The target is a BON domain-containing protein from Arthrobacter.

Target sequence: MTMSVDDHSAGAEGGRTAADPDSLEDLLRHAVRRAADCARLDLTVSEGVVVLSGVALRPEDKSRAGFACWCDPGVRAVYNNLTISPGPS

Starting nanobody, numbered sequentially rather than by an antibody scheme: QVQLQESGGGLVQPGGSLRLSCIASGRTSSILIMGWFRQVPGKERTFVSGIDLGDGRLYYVNSVKGRFTISRDRAKNTVYLQMNSLKPEDTAVYYCAAHPYDTNVFYWGQGTQVTVSS

Co-folded model of the target and the binder:
């Protein structure tokens, strides 16, 4: 083990420039799944522009999904079109 | 609306330290994530560090891990970025950002210049 973090930090796994859109999509999809709970997640990337679609479980999940994408240096814009699963009434 | 005010930038030598502050005001109760981005002239803004105010999770881009520390003062709606072991490549305008959980919009401060030069 080369590093230990004891302050409950979840290190952003990004920080490297993706080489192409398919590689960046995989990195971002994994980052979103680590950061947020989505019932369905559709993610596409074109020229650094990310589009998120699908269903987030809570409003916080929608926000965290979008933010996880912004954390990657290959991302220039995020269109967060996730809808929110119906909550308790 | 959320308003963000950064402070703490300046000119330092390589290896030096600075502490940035960002105070949030206005409608702050829905802010989920606060953090820092930086921008070099002619390039797009890039992520530096963030904190999830809901669960305390901390985020750092790899190039600053071990050198920068993000923290918060919840009572003052303030987020800090302690920047140690500064390098010339850290030179940029640093923007505070806040992301409410109920919108797709980041709120941004006006920026504070950090210059690391020998």
């Amino acid at each position: 083990m080369t590093m230990s973090v004891d302050d409950h930090s979840a290190g952003a796994e990004g920080g490297r420039t993706a080489a192409d859109p398919d590689s960046l999509e995989d990195l971002l999809r994994h980052a979103v799944r680590r950061a947020a709970d989505c019932a369905r997640l559709d993610l596409t990337v074109s020229e650094g522009v990310v589009v998120l679609s699908g269903v987030a479980l809570r409003p916080e999940d929608k926000s965290r999904a979008g933010f996880a994408c912004w954390c990657d240096p290959g991302v220039r814009a995020v269109y967060n079109n996730l809808t929110i699963s119906p909550g308790p009434s | 609306q959320v308003q963000l005010q950064e402070s703490g930038g300046g000119l330092v030598q390589p290896g030096g330290s600075l502490r940035l502050s960002c105070i949030a005001s206005g409608r702050t109760s829905s802010i989920l994530i606060m953090g820092w981005f930086r921008q070099v002239p002619g390039k797009e803004r890039t992520f530096v560090s963030g904190i999830d105010l809901g669960d305390g999770r901390l985020y750092y881009v790899n190039s600053v891990k071990g050198r920068f520390t993000i923290s918060r003062d919840r009572a003052k709606n303030t987020v800090y970025l302690q920047m140690n072991s500064l390098k010339p490549e850290d030179t940029a305008v640093y923007y505070c950002a806040a992301h409410p959980y109920d919108t797709n919009v980041f709120y941004w401060g006006q920026g504070t210049q950090v210059t690391v030069s020998s």

All structures and outcomes here are computed predictions, and none has been tested experimentally.

## Mutant 1: positions 58 and 59

p.Leu58Ile/p.Tyr59Arg changes the binder's CDR2, where Leu58 has no steady contact and Tyr59 rests on target Phe67. The prediction flags a possible lack of effect on affinity, so the starting design stays. Ile58 is still idle, while Arg59 lies against target Phe67 and Cys71 in a shifted pose. Arginine's long stem can probably stand in for the ring.

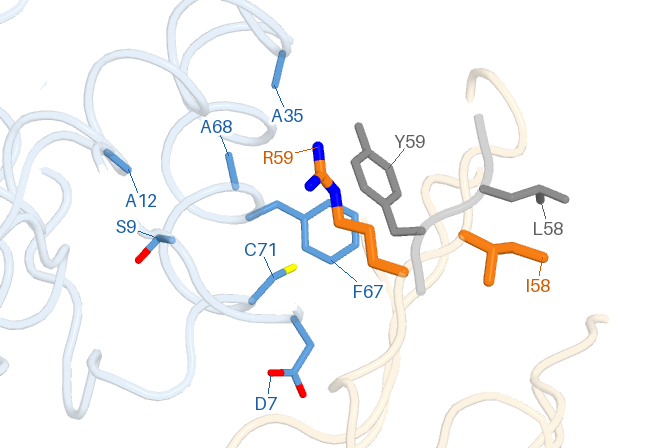
p.Leu58Ile/p.Tyr59Arg near target Phe67 and Cys71, with old side chains gray, new ones orange and target residues blue. Each close-up shows one of several predicted models, with close polar atoms joined by dashes; the description keeps to bonds found in a majority of the models.

## Mutant 2: positions 55 and 106

p.Asp55Asn/p.Phe106Asp replaces a CDR2 aspartate salt-bridged to target Arg64 and a CDR3 ring lying on target Phe67 and Trp70. In this variant the predicted interaction is about preserved, and the starting design is kept. Asn55 only grazes Arg64, and Asp106 only grazes Trp70. The binder resettles, but the contacts do not explain why these losses cost so little.

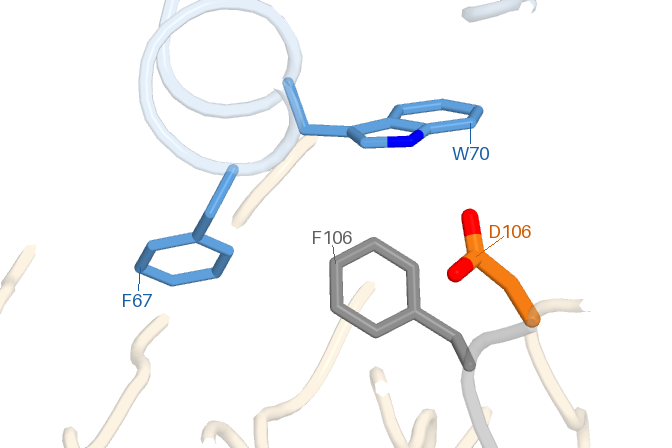
p.Phe106Asp beside target Phe67 and Trp70.

## Mutant 3: positions 33 and 101

p.Ile33Leu/p.Tyr101Lys alters CDR1 Ile33, which touches target Arg64 and Phe67, and CDR3 Tyr101, which touches target Pro59. Provided both substitutions are present, the binder's hold is expected to tighten, and they are carried forward. Leu33 adds target Ser63 to the old contacts, and framework Phe47 reaches target Trp70 as the pose shifts. Lys101 merely brushes the surface, so leucine's fit is the likelier cause, though neither substitution is tested alone.

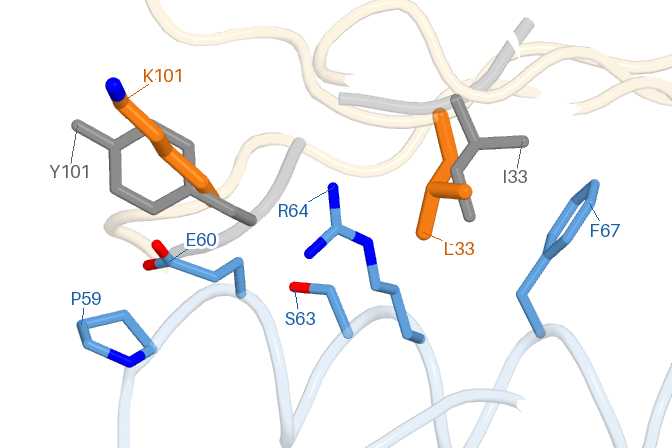
p.Ile33Leu/p.Tyr101Lys with target Pro59, Glu60, Ser63, Arg64 and Phe67.

## Mutant 4: position 52

p.Asp52Asn swaps the acid for an amide at CDR2's other salt bridge to target Arg64. With it, predicted binding comes out far weaker than for the best design so far. The binder can no longer be placed reliably, so there are no new contacts to read. Since asparagine is nearly the same shape as aspartate, the negative charge is probably what matters.

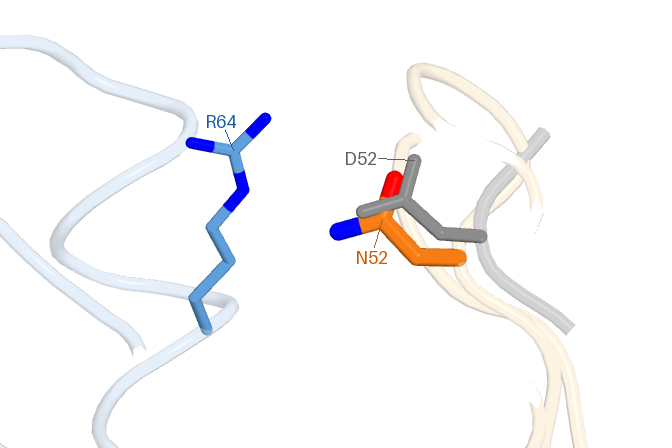
p.Asp52Asn next to target Arg64.

## Mutant 5: positions 32 and 52

p.Leu32Trp/p.Asp52Asn repeats that swap and enlarges CDR1 Leu32, which sits against target Glu60 and Arg64. All told, this variant is predicted to bind far more weakly. Its pose is uncertain. Neutralizing binder Asp52 is already enough for a large loss, so we learn little about the tryptophan.

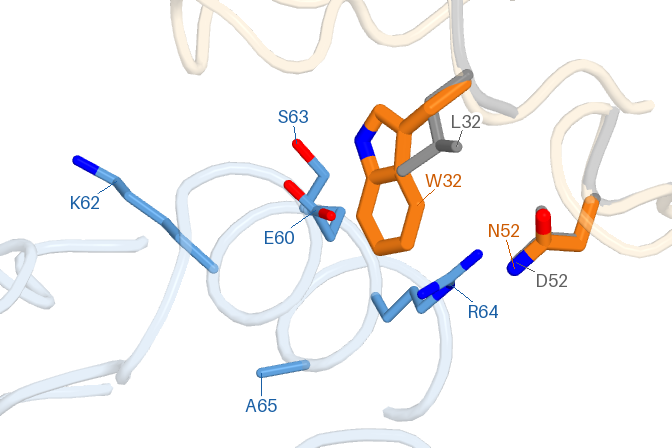
p.Leu32Trp/p.Asp52Asn laid onto the earlier design's pose, near target Glu60, Ser63 and Arg64.

## Mutant 6: positions 100 and 106

p.Pro100Val/p.Phe106Met changes two CDR3 residues: Pro100, whose backbone hydrogen-bonds to target Ser63, and Phe106, on target Phe67 and Trp70. The prediction points to a possible loss of affinity. No trustworthy pose emerges. Losing proline may relax the loop, and methionine offers no flat aromatic face, but the two effects cannot be separated.

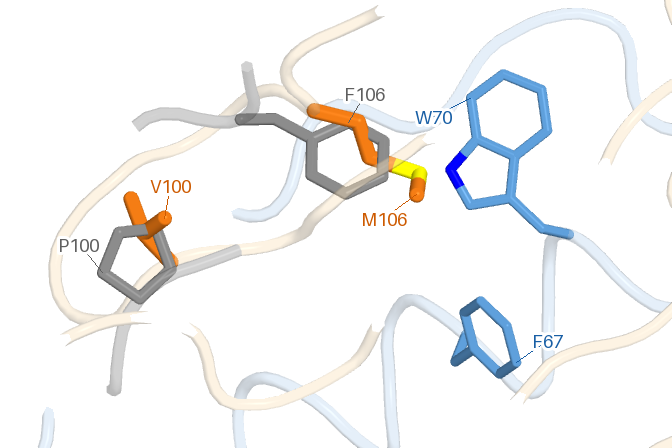
p.Pro100Val/p.Phe106Met with target Phe67 and Trp70.

## Mutant 7: position 32

p.Leu32Phe puts a ring in place of the CDR1 leucine that meets target Glu60 and Arg64. In this variant the modelled interaction is weakened. The docking is too uncertain to inspect, but the substitution stands alone, suggesting that the site suits a compact branched side chain better than a larger, rigid one.

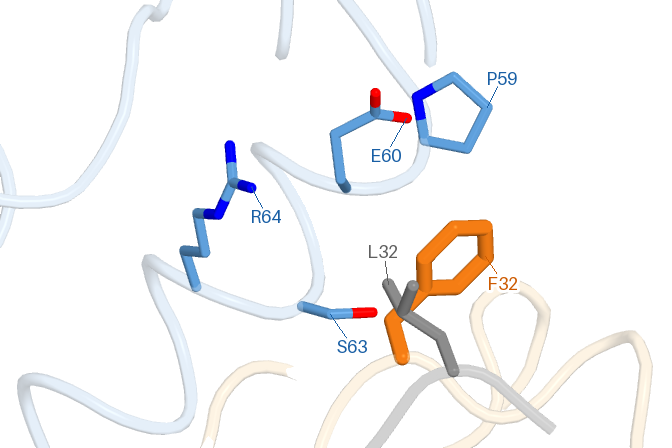
p.Leu32Phe near target Pro59, Glu60, Ser63 and Arg64.

## Mutant 8: positions 35 and 104

p.Gly35Asn/p.Asn104His alters CDR1 Gly35, which has no steady contact, and CDR3 Asn104, hydrogen-bonded to target Lys62. Given both substitutions, the binder's hold is expected to loosen greatly. There is no dependable complex to explain it. A side chain at binder position 35 could crowd its neighbours, although the histidine may also contribute.

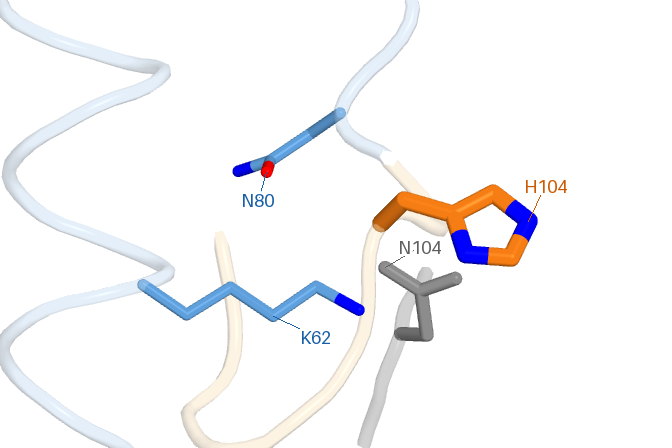
p.Asn104His laid onto the earlier design's pose, beside target Lys62 and Asn80.

## Mutant 9: positions 101 and 104

p.Lys101Phe/p.Asn104Tyr brings two rings into CDR3, where Lys101 skims target Pro59, Glu60 and Ser63, and Asn104 hydrogen-bonds to target Lys62. With this pair, computed binding comes out stronger, making it the best design so far. In an adjusted pose, Phe101 lies on Pro59 and Glu60, while Tyr104 covers Pro59, Lys62 and Ser63. Together the rings probably bury enough surface to outweigh the hydrogen bonds lost from binder Asn104 and Pro100.

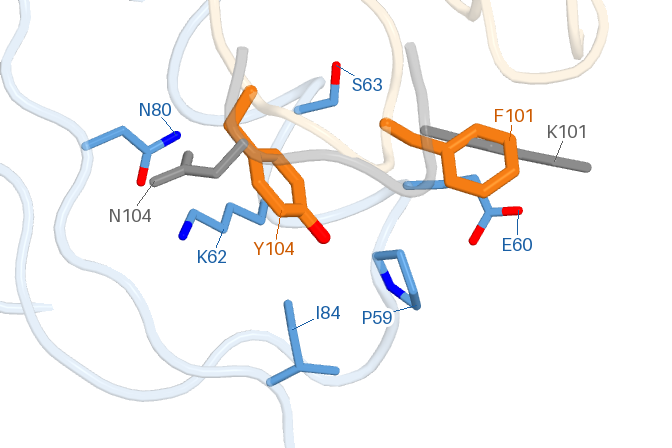
p.Lys101Phe/p.Asn104Tyr with target Pro59, Glu60, Lys62, Ser63 and Asn80.

## Mutant 10: position 59

p.Tyr59His shrinks the CDR2 ring that now touches both Phe67 and Cys71 of the target. Overall, the variant is predicted to bind more weakly. The pose moves, His59 finds no steady partner, and binder Tyr104 leaves target Ser63. Since arginine was tolerated here, the likely requirement is reach, which the shorter histidine lacks.

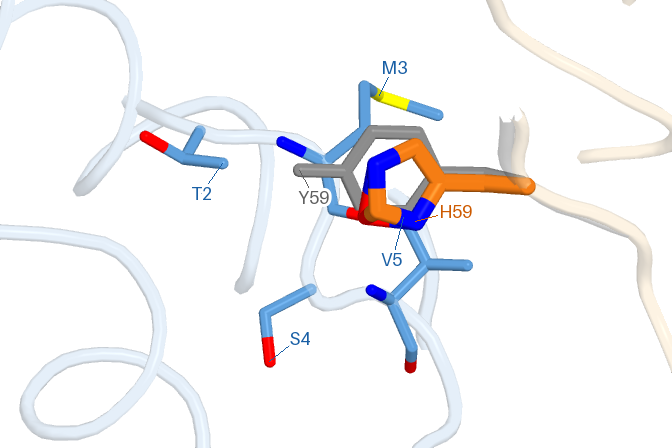
p.Tyr59His with the old binder laid onto the new pose, near target Thr2, Met3, Ser4 and Val5.

## Mutant 11: position 99

p.His99Leu replaces a CDR3 histidine that touches and hydrogen-bonds to target Ser63. The prediction flags a possible affinity gain, and the substitution is kept. Leu99 still touches Ser63 and also reaches target Phe67. Binder Pro100 regains its backbone bond to Ser63 and framework Phe47 returns to target Trp70, though binder Phe101 leaves target Pro59. An aliphatic side chain likely suits the neighbouring ring, with the backbone satisfying the serine.

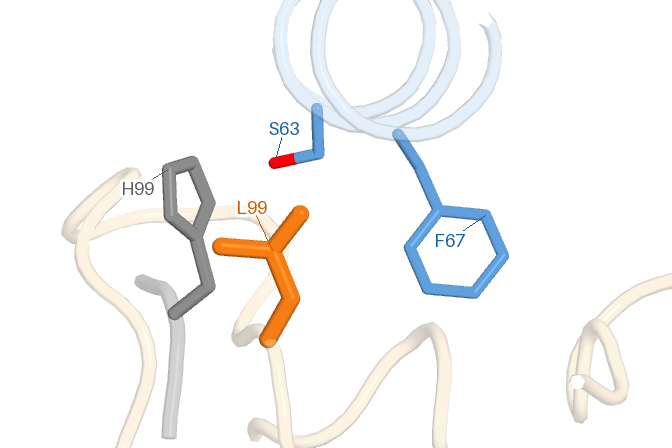
p.His99Leu beside target Ser63 and Phe67.

## Mutant 12: positions 32 and 33

p.Leu32Phe/p.Leu33Ile changes both CDR1 leucines: Leu32 on target Glu60 and Arg64, and Leu33 on target Ser63, Arg64 and Phe67. Here the predicted interaction is greatly weakened. Phe32 adds Ser63 as the pose shifts, but Ile33 keeps only Phe67, and binder Leu99 loses that ring. The altered shapes probably disturb the shared packing, consistent with the earlier results at both positions.

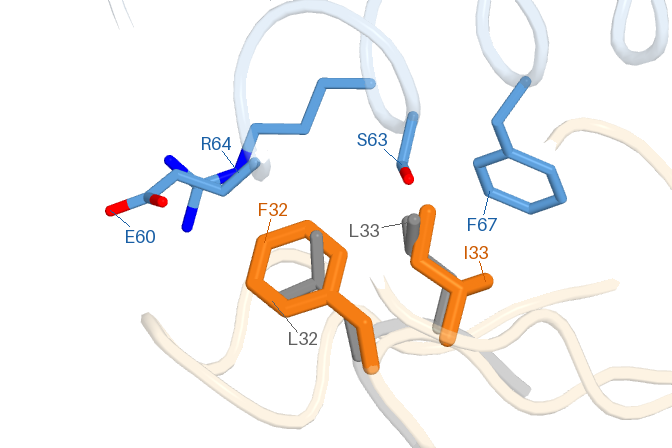
p.Leu32Phe/p.Leu33Ile with target Glu60, Ser63, Arg64 and Phe67.

## Mutant 13: positions 52 and 99

p.Asp52Asn/p.Leu99Trp neutralizes a CDR2 partner of target Arg64 and enlarges the CDR3 leucine on target Ser63 and Phe67. With both in place, the binder's hold is expected to loosen sharply. No reliable pose is found. Tryptophan may be too bulky, but the missing charge could account for the loss by itself.

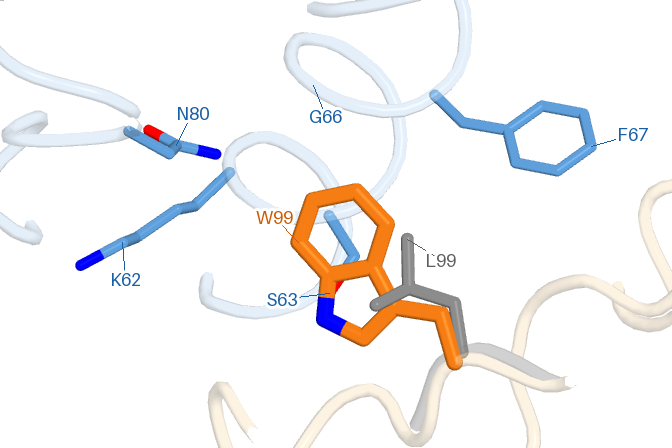
p.Leu99Trp laid onto the earlier design's pose, near target Ser63, Gly66 and Phe67.

## Mutant 14: positions 99 and 101

p.Leu99Ile/p.Phe101Trp reshapes CDR3 at Leu99, on target Ser63 and Phe67, and at Phe101, on target Glu60. Predicted binding comes out stronger, and this becomes the best design so far. Ile99 retains Phe67, while Trp101 lies on target Pro59 and makes a backbone-to-backbone hydrogen bond with Glu60. Binder Tyr104 gains target Gly66 and Asn80, though binder Phe106 leaves Phe67. The two substitutions together seem to seat the loop better.

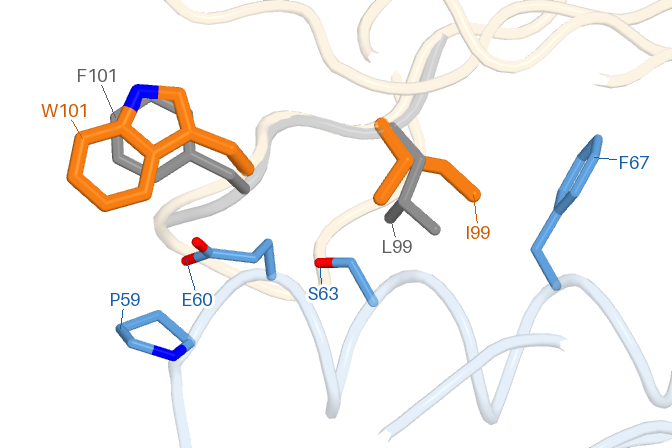
p.Leu99Ile/p.Phe101Trp with the old binder laid onto the new pose, beside target Pro59, Glu60, Ser63 and Phe67.

## Mutant 15: positions 54 and 104

p.Gly54Asp/p.Tyr104Thr changes CDR2 Gly54, which grazes target Arg64, and CDR3 Tyr104, spread over target Lys62, Ser63, Gly66 and Asn80. All told, this variant is predicted to bind far more weakly. Asp54 gains a salt bridge to Arg64, but Thr104 reaches only Lys62 and Asn80. Losing the ring plausibly costs more than a third acid around one arginine can repay, though the glycine may matter too.

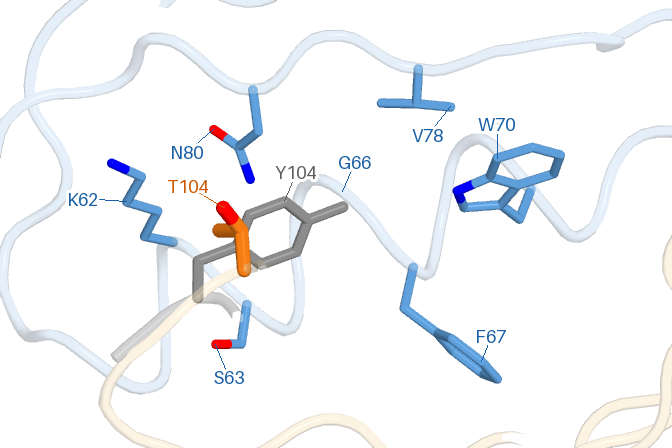
p.Tyr104Thr among target Lys62, Ser63, Gly66 and Asn80.

## Mutant 16: positions 102 and 104

p.Asp102Asn/p.Tyr104Asp alters CDR3 Asp102, in glancing contact with target Pro59, and the same broadly packed tyrosine. The prediction signals a possible large loss of affinity. Asn102 has no steady contact, Asp104 trades the packing for a salt bridge to target Lys62, and binder Trp101 loses its backbone bond to target Glu60. One ion pair is probably a poor exchange for the ring's coverage.

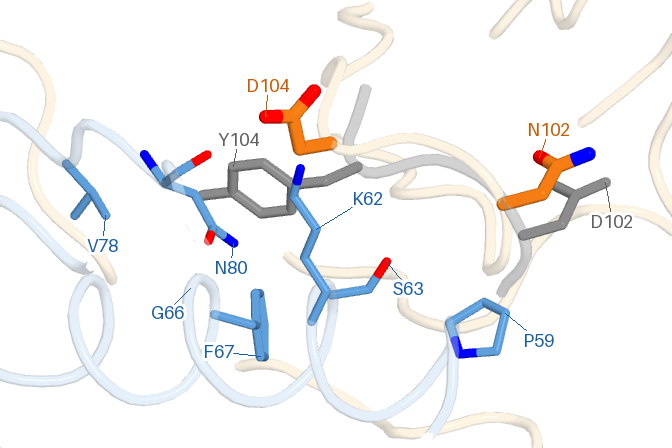
p.Asp102Asn/p.Tyr104Asp near target Pro59, Lys62, Ser63 and Asn80.

## Mutant 17: positions 54 and 106

p.Gly54Ser/p.Phe106Tyr introduces hydroxyls at CDR2 Gly54, just touching target Arg64, and CDR3 Phe106, against target Trp70. In this variant the modelled interaction is much weakened. Both new residues hydrogen-bond to those partners, yet the pose shifts: binder Trp101 loses its bond to target Glu60, and binder Tyr104 leaves target Gly66 and Asn80. The new bonds apparently come at the expense of CDR3's seating.

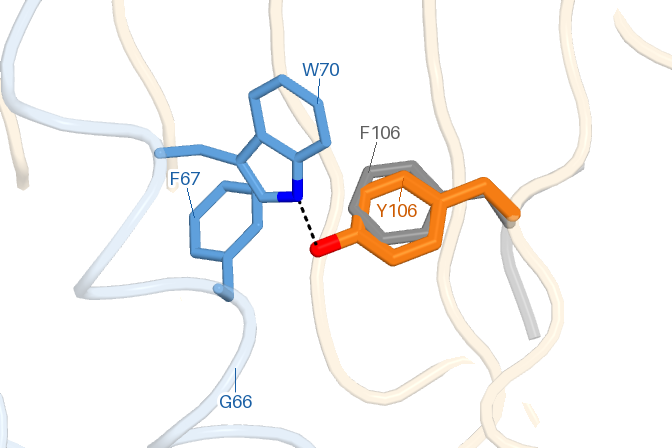
p.Phe106Tyr beside target Gly66, Phe67 and Trp70.

## Mutant 18: positions 33 and 100

p.Leu33Phe/p.Pro100Asp replaces CDR1 Leu33, on target Ser63, Arg64 and Phe67, and CDR3 Pro100, whose backbone bonds to Ser63. Provided both are present, the hold is predicted to loosen drastically. The binder's placement is unresolved. Crowding by the ring and a more flexible, charged loop are both plausible causes.

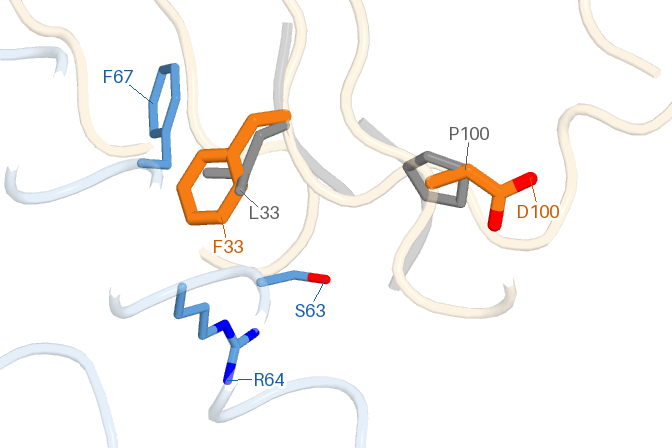
p.Leu33Phe/p.Pro100Asp with target Ser63, Arg64 and Phe67.

## Mutant 19: positions 55 and 57

p.Asp55Phe/p.Arg57Tyr changes CDR2 Asp55, salt-bridged to target Arg64, and its neighbour Arg57, hydrogen-bonded to the backbone of target Arg34. With these rings, computed binding comes out weaker than for the best design so far. Phe55 leans on Arg64, and Tyr57 on target Thr2. That packing probably fails to make up for the two polar links.

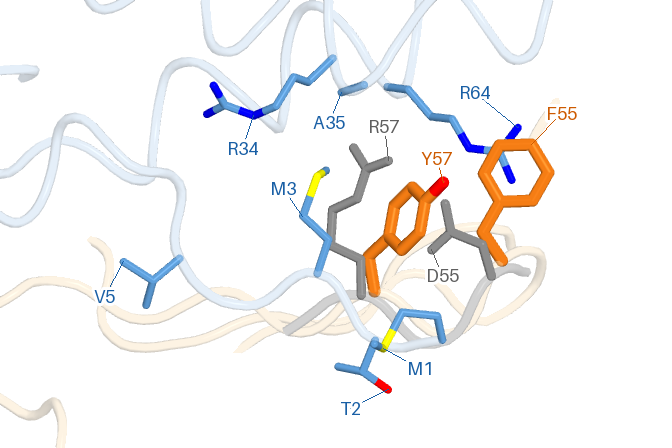
p.Asp55Phe/p.Arg57Tyr near target Thr2, Arg34 and Arg64.

## What the predictions favor

The overall best is mutant 14, predicted to bind far better than the starting design, with a confidently modelled interface. Its accumulated substitutions are p.Ile33Leu/p.His99Ile/p.Tyr101Trp/p.Asn104Tyr.

Final sequence: QVQLQESGGGLVQPGGSLRLSCIASGRTSSILLMGWFRQVPGKERTFVSGIDLGDGRLYYVNSVKGRFTISRDRAKNTVYLQMNSLKPEDTAVYYCAAIPWDTYVFYWGQGTQVTVSS

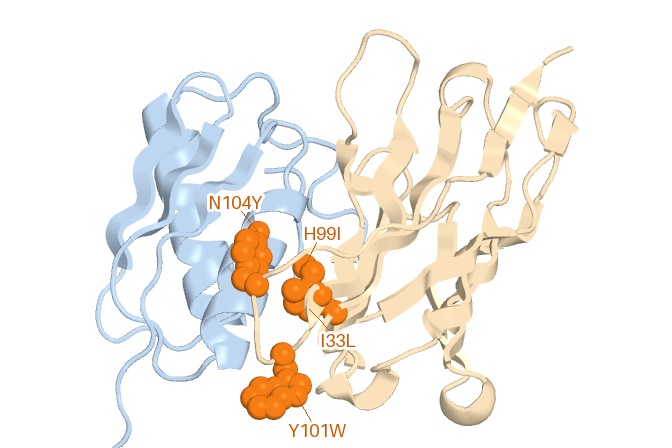
The whole final complex, with the target pale blue, the binder pale orange and side chains that differ from the start as orange spheres.

The predictions favor a binder that covers the target helix from Pro59 to Cys71 with well-fitted hydrophobic side chains and offers negative charge to target Arg64. Binder Asp52 is the clearest requirement, while Asp55 looks more negotiable. Medium-sized aliphatic residues suit the centre: leucine at binder positions 32 and 33, and isoleucine or leucine at 99. CDR3 does best with broad rings, Trp101 and Tyr104, alongside Pro100 with its backbone bond to target Ser63.

Binder Phe37, Phe47, Tyr59 and Phe106 cover the target's Phe67, Trp70 and Cys71 patch, and binder Glu44 pairs with target Arg76, although the framework positions among these are never varied.

The predictions argue against neutralizing binder position 52, enlarging 32 or shortening 59. Paired substitutions also caution, less directly, against shrinking binder Tyr104 or replacing Gly54 or Pro100. An extra hydrogen bond or salt bridge is not favored when CDR3 packing is lost along with it.